The starting design is a 78-residue minibinder that lays a sheet of strands against YafP, a putative N-acetyltransferase from Rhodobacterales.

Target sequence: MTPPTIRKGKPGDGPAAYALFYQAVHKGAAAFYEPKERAAWAPPCPAPDWEARLLSGHCIIGEDDSADMIGFMTLGKDGYLDFAYVAPAWMGKGVATAIYDEIERIARRENMAILSTEASYLAQRFLTRNGWQTDARQNVIRSSTTITNFRMSKALP

Starting binder: MKKLVIRQTSDDFVRVRLINEKDETLISETVYLPGLKINEENVEKIKEKVLKILEEEIKKFTKPYEIEFIFYPSFIAR

The predicted pose of the binder on its target:
């Protein structure tokens, strides 16, 4: 298995990223979230501003040997990790680590003092292994459904 | 008192958190503000648009609340 190719997101990446996000939530997070929660989190169609949001900060894409998108993460200019997803078939194969290493390299280059996020149960485990701390468990309302996630942070000296 | 924290995450996006007196997050949403420069000069316009876009989410919670803005220096700044 060759390491994923890491690249910046670009216009046109929105549909593939949403398809990956949808599968990661509905298939990859099924052990942690009920169907109603997953539907509220990842509706079948993206919002009209999806690609604008995807590309609004640092968008880092992981690709396999066929140039198919297999993961992506986005880091806001304020250090907020907005999306962090790996295709279910590629989970547990170092893809998240490869993309995250680029995200953290960018964060340090930009002198971001603190990274923050609101992580799912699955993302929490990954980020904890990468030195993030859980600051709070929270129950937030999304589309009339309450979803448990975790406020997390990592200080960058 | 509850706080509605409007934090700039990019040139066109804010993250909006409604936080209760115990520092618990009740709402956390990303809001798109195209065509509106996100800065101190536009705080009233930003407030108006955010409250309108999130009206359904916010109305589930009682007032009062303070509104707090957090802006960041652009990493593309000169």
């Amino acid at each position: 298995m060759t390491p994923p190719t890491i690249r910046k997101g670009k216009p046109g990446d929105g549909p593939a990223a949403y398809a990956l996000f949808y599968q990661a939530v509905h298939k990859g997070a099924a052990a942690f979230y009920e169907p109603k929660e997953r539907a509220a989190w990842a509706p079948p169609c993206p919002a009209p501003d999806w690609e604008a949001r995807l590309l609004s900060g640092h968008c880092i894409i992981g690709e396999d040997d066929s140039a198919d998108m297999i993961g992506f993460m986005t880091l806001g200019k304020d250090g907020y990790l907005d999306f962090a997803y790996v295709a279910p078939a590629w989970m547990g194969k170092g893809v998240a680590t490869a993309i995250y290493d680029e995200i953290e390299r960018i964060a340090r280059r930009e002198n971001m003092a603190i990274l923050s996020t609101e992580a799912s149960y699955l993302a929490q485990r990954f980020l904890t292994r990468n030195g993030w701390q859980t600051d709070a468990r929270q129950n937030v309302i999304r589309s009339s459904t309450t979803i448990t996630n975790f406020r997390m942070s990592k200080a960058l000296p | 008192m509850k706080k509605l924290v409007i934090r700039q995450t990019s040139d066109d996006f804010v993250r909006v958190r409604l936080i209760n007196e115990k520092d618990e997050t009740l709402i956390s949403e990303t809001v798109y503000l195209p065509g509106l420069k996100i800065n101190e000069e536009n705080v009233e316009k930003i407030k108006e648009k955010v409250l309108k876009i999130l009206e359904e989410e916010i109305k589930k919670f009682t007032k009062p609340y303070e509104i707090e803005f957090i802006f960041y220096p652009s990493f593309i700044a000169r």

The binder's first strand runs along the target's Lys77–Asp78 loop. Its second and third strands reach a target helix bearing Ala52, Arg53 and Ser56, and target strands bearing Glu118 and Val140. All structures and binding outcomes here are predicted, and none has been measured. Each round makes changes to the best binder so far, the incumbent.

## Round 1

Changing serine 10 to glutamate is predicted to destabilize the complex greatly. Ser10, on the first strand, rests against target Ser56. The model cannot place the variant reliably, so its contacts offer no explanation, and the starting design stays.

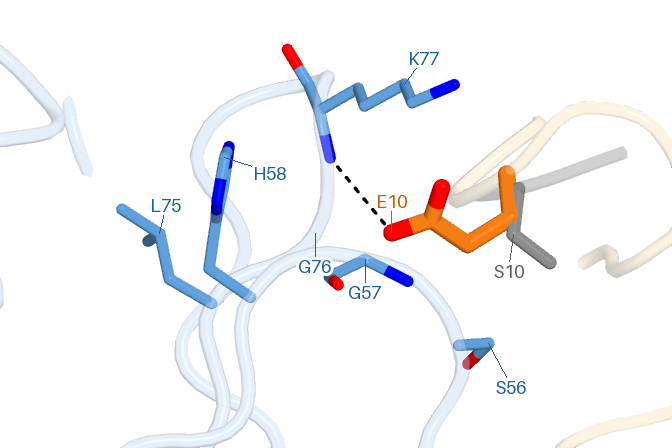
Serine 10 to glutamate near target Ser56 and Lys77, with the old side chain gray, the new one orange and target residues blue. Here and below, any dashes link polar atoms that lie close in one sampled model; the discussion ignores those that don't recur across predictions.

## Round 2

With threonine 9 to histidine, the binder is more likely to bind, by the model. Both residues form a backbone hydrogen bond with target Lys77 and touch Asp78. Histidine adds a hydrogen bond to Asp78 and contact with Tyr80, so its polar ring plausibly suits this acidic and aromatic pair. Although binder Arg15 loses its salt bridge to target Asp82, the His9 design becomes the incumbent.

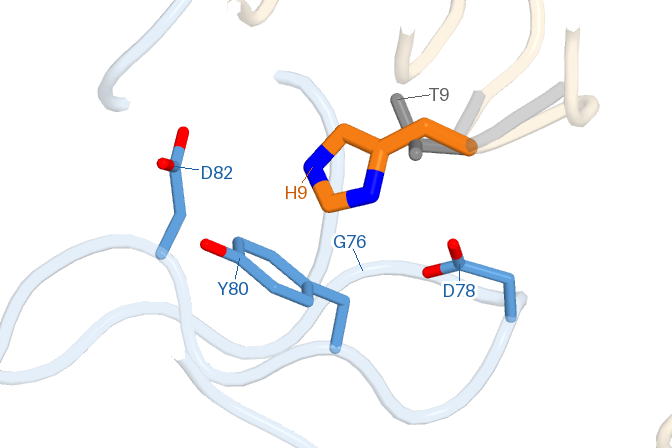
Threonine 9 to histidine, beside target Asp78 and Tyr80.

## Round 3

Serine 10 to glutamate and arginine 78 to glutamine together bring a large predicted destabilization. Glu10 keeps target Ser56, reaches Gly76 and hydrogen-bonds to the Lys77 backbone. The binder's terminal residue 78 has no lasting target contact in either form. Elsewhere, binder Arg7 loses target Ser116 and binder Tyr32 loses target Ala52. Added local contacts do not guarantee a better design.

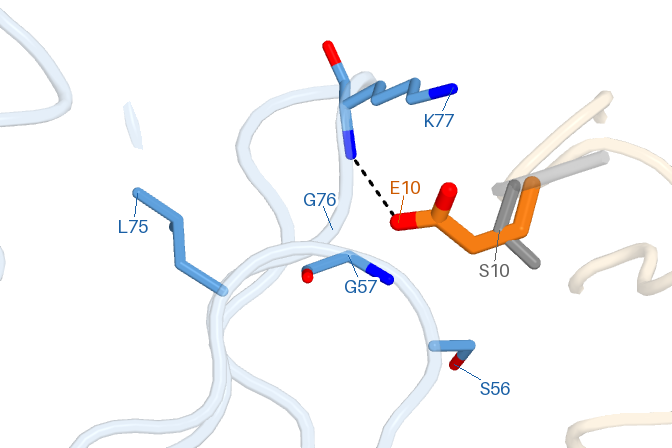
Serine 10 to glutamate, among target Ser56, Gly76 and Lys77.

## Round 4

Phenylalanine 13 to aspartate leaves the binder far less likely to bind, by the model. From the second strand, Phe13 covers Ala52, Arg53 and Ser56 on the target helix. Aspartate offers only a hydrogen bond to Ser56, which probably cannot replace the broad, nonpolar face of the ring.

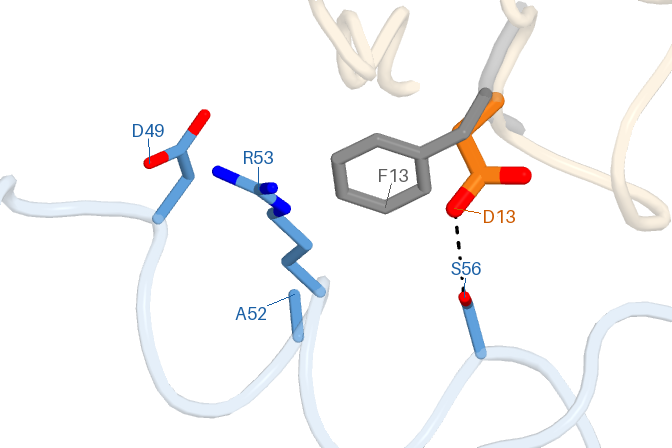
Phenylalanine 13 to aspartate, facing target Ala52, Arg53 and Ser56.

## Round 5

Histidine 9 to tyrosine, paired with serine 28 to tyrosine, is predicted to destabilize the complex severely. Tyr9 touches target Gly76, Tyr80 and Asp82 but abandons Asp78. On the third strand, Tyr28 gives up serine's hydrogen bond to target Glu118 and makes new ones to Tyr80 and Arg142. Both positions lose an acidic partner for hydrogen bonding, and either could be responsible.

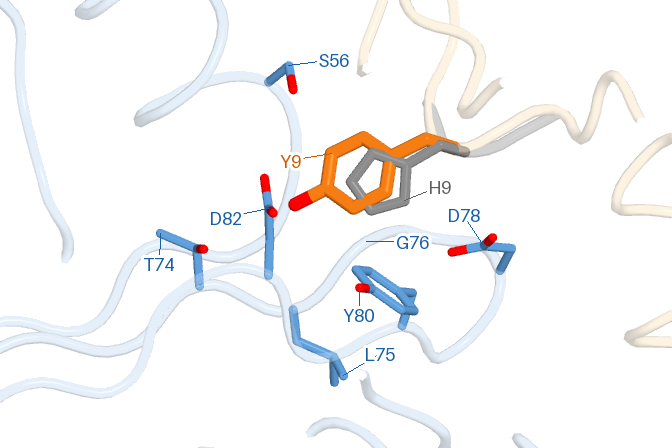
Histidine 9 to tyrosine, near target Gly76, Asp78, Tyr80 and Asp82.

## Round 6

Binding becomes much less likely, by the model, with histidine 9 to lysine and tyrosine 72 to arginine. His9 and the fourth strand's Tyr72 both contact the target's Lys77–Asp78 loop. New positive charges might be repelled by Lys77, but the variant's placement is too uncertain to tell.

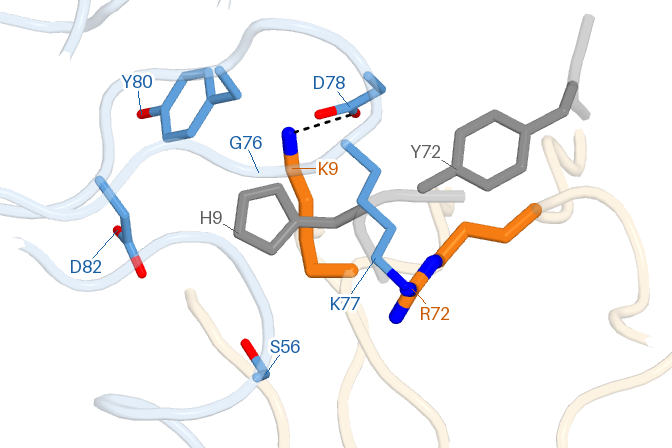
Histidine 9 to lysine and tyrosine 72 to arginine, around target Lys77 and Asp78.

## Round 7

Serine 28 to alanine is predicted to destabilize the complex. Without the hydroxyl, the hydrogen bond to target Glu118 disappears and alanine only grazes that residue. Binder Arg17 gains a salt bridge to Glu118, apparently without making up the loss. This single change suggests that the hydroxyl matters.

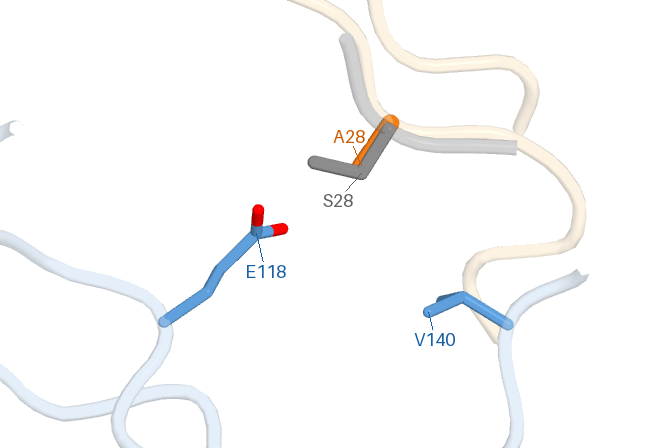
Serine 28 to alanine, beside target Glu118 and Val140.

## Round 8

Combining phenylalanine 13 to glutamate with arginine 15 to valine makes binding far less likely, by the model. The pair removes the ring on the target helix and the arginine that engages target Tyr80 and Glu118. No dependable binding geometry emerges. The result echoes round 4, though valine may contribute too.

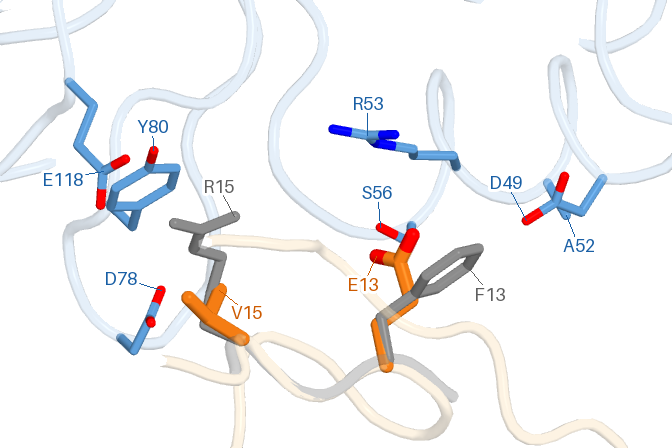
Phenylalanine 13 to glutamate and arginine 15 to valine, overlaid on the earlier pose near target Arg53, Tyr80 and Glu118.

## Round 9

Phenylalanine 75 to tyrosine leaves predicted stability about the same. Phe75, in a binder loop, touches target Asp78, whereas tyrosine has no persistent partner. That contact seems dispensable, and the incumbent is retained.

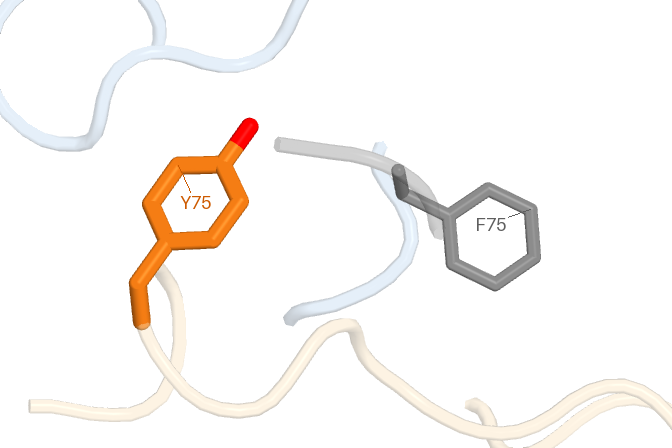
Phenylalanine 75 to tyrosine, with the old binder overlaid on the new pose and no target residue near enough to draw.

## Round 10

A binder carrying arginine 7 to lysine and phenylalanine 13 to leucine is less likely to bind, by the model. On the first strand, Lys7 still touches target Asp78 but lacks arginine's salt bridge to it and hydrogen bond to Ser116. Leu13 keeps target Arg53 and Ser56 but misses Ala52. Each change preserves the general chemistry while shedding contacts, so their effects cannot be separated.

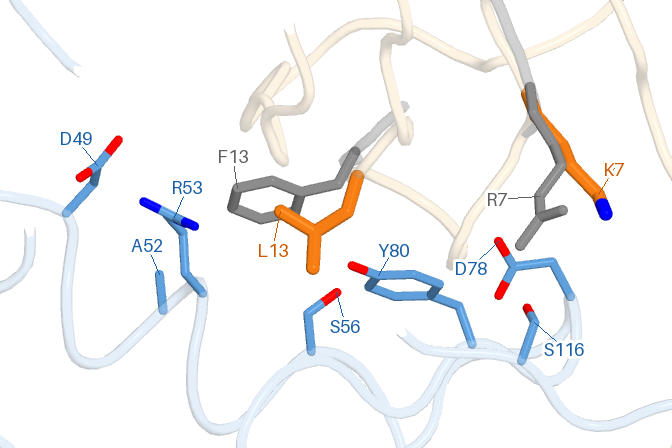
Arginine 7 to lysine and phenylalanine 13 to leucine, with target Ala52, Arg53, Asp78 and Ser116.

## Round 11

Arginine 7 to glutamine makes little difference to the modelled likelihood of binding. Glutamine just brushes target Asp78, giving up both the salt bridge and the bond to Ser116. Those interactions therefore look optional, which points tentatively to Leu13 as the cost in round 10. The incumbent keeps Arg7.

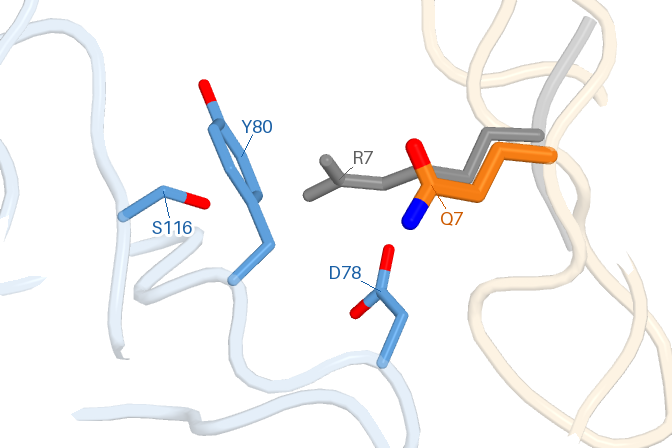
Arginine 7 to glutamine, near target Asp78 and Ser116.

## Round 12

The model predicts strong destabilization from histidine 9 to arginine with glutamate 29 to tyrosine. His9 fits against target Asp78 and Tyr80, while Glu29, on the third strand, only skims Ile141 and Arg142. Arginine might seem a natural partner for Asp78, but the variant finds no reliable position and the cause stays open.

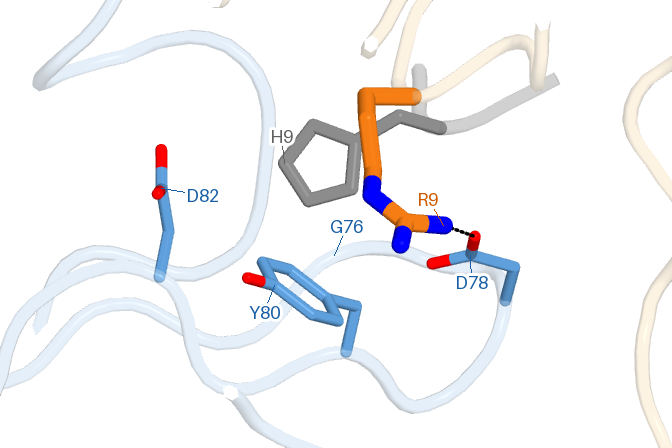
Histidine 9 to arginine, beside target Asp78, Tyr80 and Asp82.

## Round 13

On its own, serine 28 to tyrosine is predicted to destabilize the complex greatly. The ring lies against target Glu118 and Val140 and hydrogen-bonds to Asn149, but serine's bond to Glu118 is gone. Binder Arg15 also loses its hydrogen bond to target Tyr80. The bulk probably disturbs a site suited to a small hydroxyl, and this change could account for round 5 without implicating Tyr9.

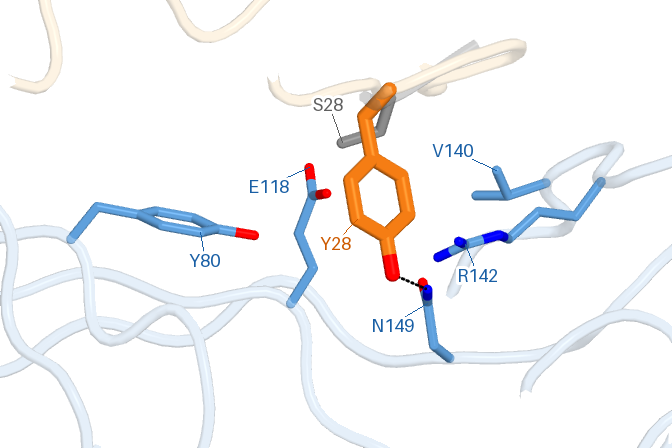
Serine 28 to tyrosine, among target Glu118, Val140 and Asn149.

## Round 14

Histidine 9 to arginine, this time with arginine 17 to lysine, makes the binder much less likely to bind, by the model. Arg17, on the second strand, sits near the like charge of target Arg151, and lysine remains positive. The variant cannot be placed with confidence. Suspicion falls on replacing His9 with a long, basic side chain, though that change always has a companion.

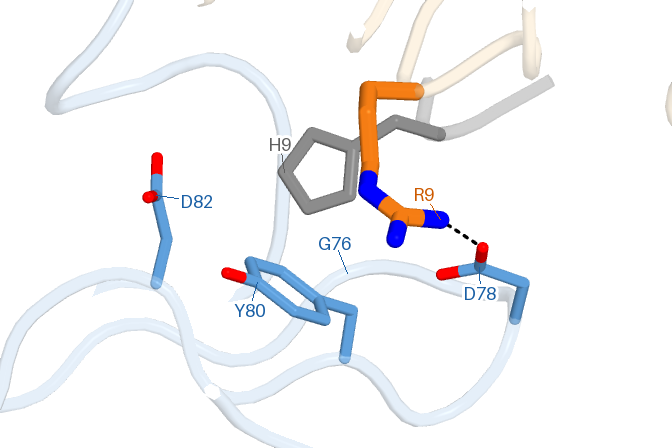
Histidine 9 to arginine, near target Gly76, Asp78 and Tyr80.

## Round 15

Serine 10 to glutamate, together with threonine 30 to methionine, is predicted to stabilize the complex. Glu10 spreads across target Ser56, Gly57, Gly76 and Lys77, bonding to the Lys77 backbone. On the third strand, Met30 trades threonine's hydrogen bonds to target Arg53 and Asp82 for contact spanning Arg53 and Tyr80, surfaces that could suit a flexible, nonpolar side chain. Binder Arg15 replaces Arg7 in the salt bridge to target Asp78, and His9 loses its backbone bond to Lys77.

Both changes enter the incumbent. Glu10 fares poorly in rounds 1 and 3, so its effect seems to depend on context. Met30 is never tested alone, and the credit belongs to the pair.

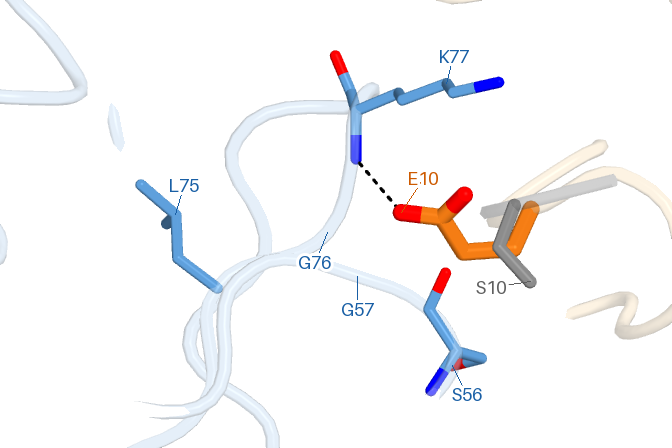
Serine 10 to glutamate, among target Ser56, Gly57, Gly76 and Lys77.

## Round 16

After tyrosine 32 to histidine, the binder is about as likely to bind, by the model. Tyr32, on the third strand, lies against target Asp49 and Ala52. Histidine loses Ala52 but adds a hydrogen bond to Asp49, perhaps an even exchange. Tyr32 stays.

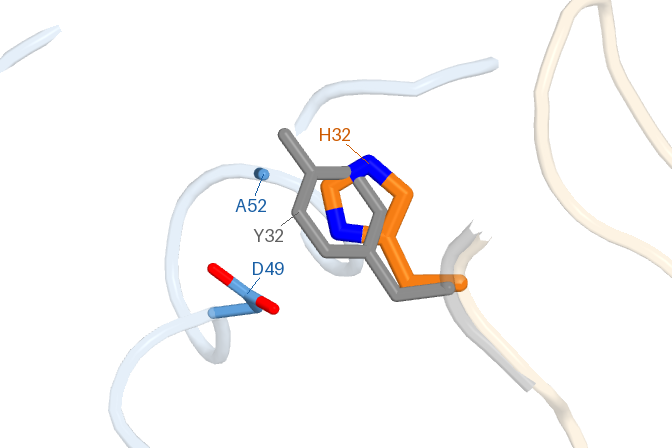
Tyrosine 32 to histidine, beside target Asp49 and Ala52.

## Round 17

Leucine 26 to phenylalanine plus tyrosine 32 to alanine is predicted to destabilize the complex sharply. Leu26, on the third strand, pairs through its backbone with target Ile141, and Tyr32 covers Asp49 and Ala52. Added bulk at one site or a missing ring at the other could be responsible, but there is no trustworthy arrangement to inspect.

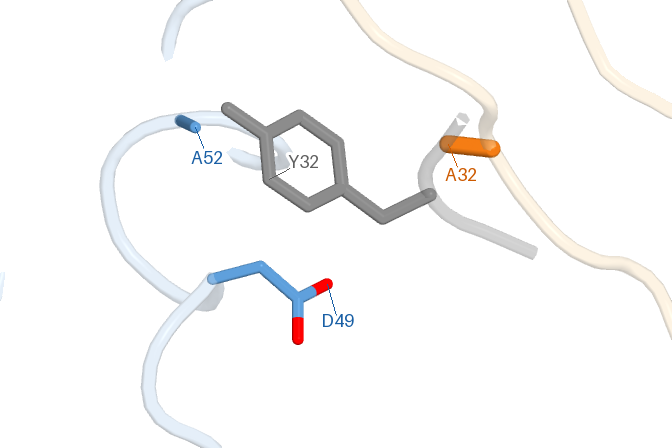
Tyrosine 32 to alanine, overlaid on the earlier pose near target Asp49 and Ala52.

## Round 18

With threonine 25 to valine and leucine 33 to isoleucine, modelled binding is far less likely. Thr25, in a loop, hydrogen-bonds to target Gln138 and touches Val140, and valine has a similar shape without the hydroxyl. Leu33, also in a loop, makes no sustained target contact but might support the fold. The variant's position is unresolved, so neither change can be singled out.

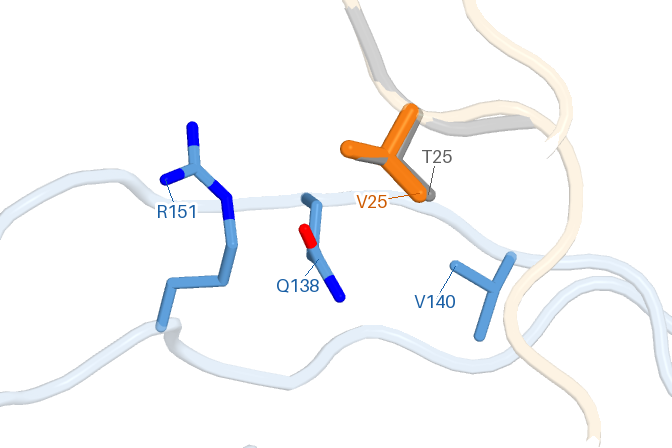
Threonine 25 to valine, overlaid on the earlier pose near target Gln138 and Val140.

## The resulting design

The best design comes from round 15 and carries His9, Glu10 and Met30. By the model, it is far more likely to bind than the starting design, and its interface is confidently placed.

Final binder: MKKLVIRQHEDDFVRVRLINEKDETLISEMVYLPGLKINEENVEKIKEKVLKILEEEIKKFTKPYEIEFIFYPSFIAR

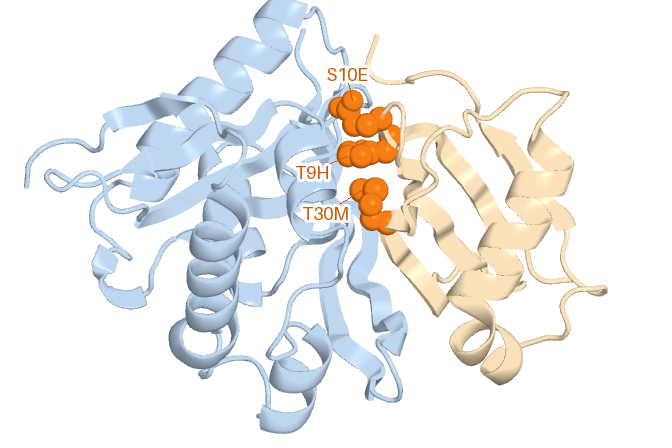
The whole final complex, with the target pale blue, the binder pale orange and side chains that differ from the start as orange spheres.

The clearest preferences in the predictions are histidine at binder position 9 against target Asp78 and Tyr80, phenylalanine at 13 over the target helix, and a small hydroxyl at 28 for target Glu118. Glutamate at 10, beside the target's Lys77 backbone, is favored only in company with methionine at 30, which spans target Arg53 and Tyr80. Binder Arg15, Thr25 and Leu26 also engage the target, though their roles are not isolated. Position 32 accepts either tyrosine or histidine against target Asp49, while 7 tolerates glutamine and 75 tyrosine.

The predictions argue against an acidic side chain at 13 and against either removing the hydroxyl or adding a bulky ring at 28. Less conclusively, they disfavor lysine or arginine at 9, even with target Asp78 close by.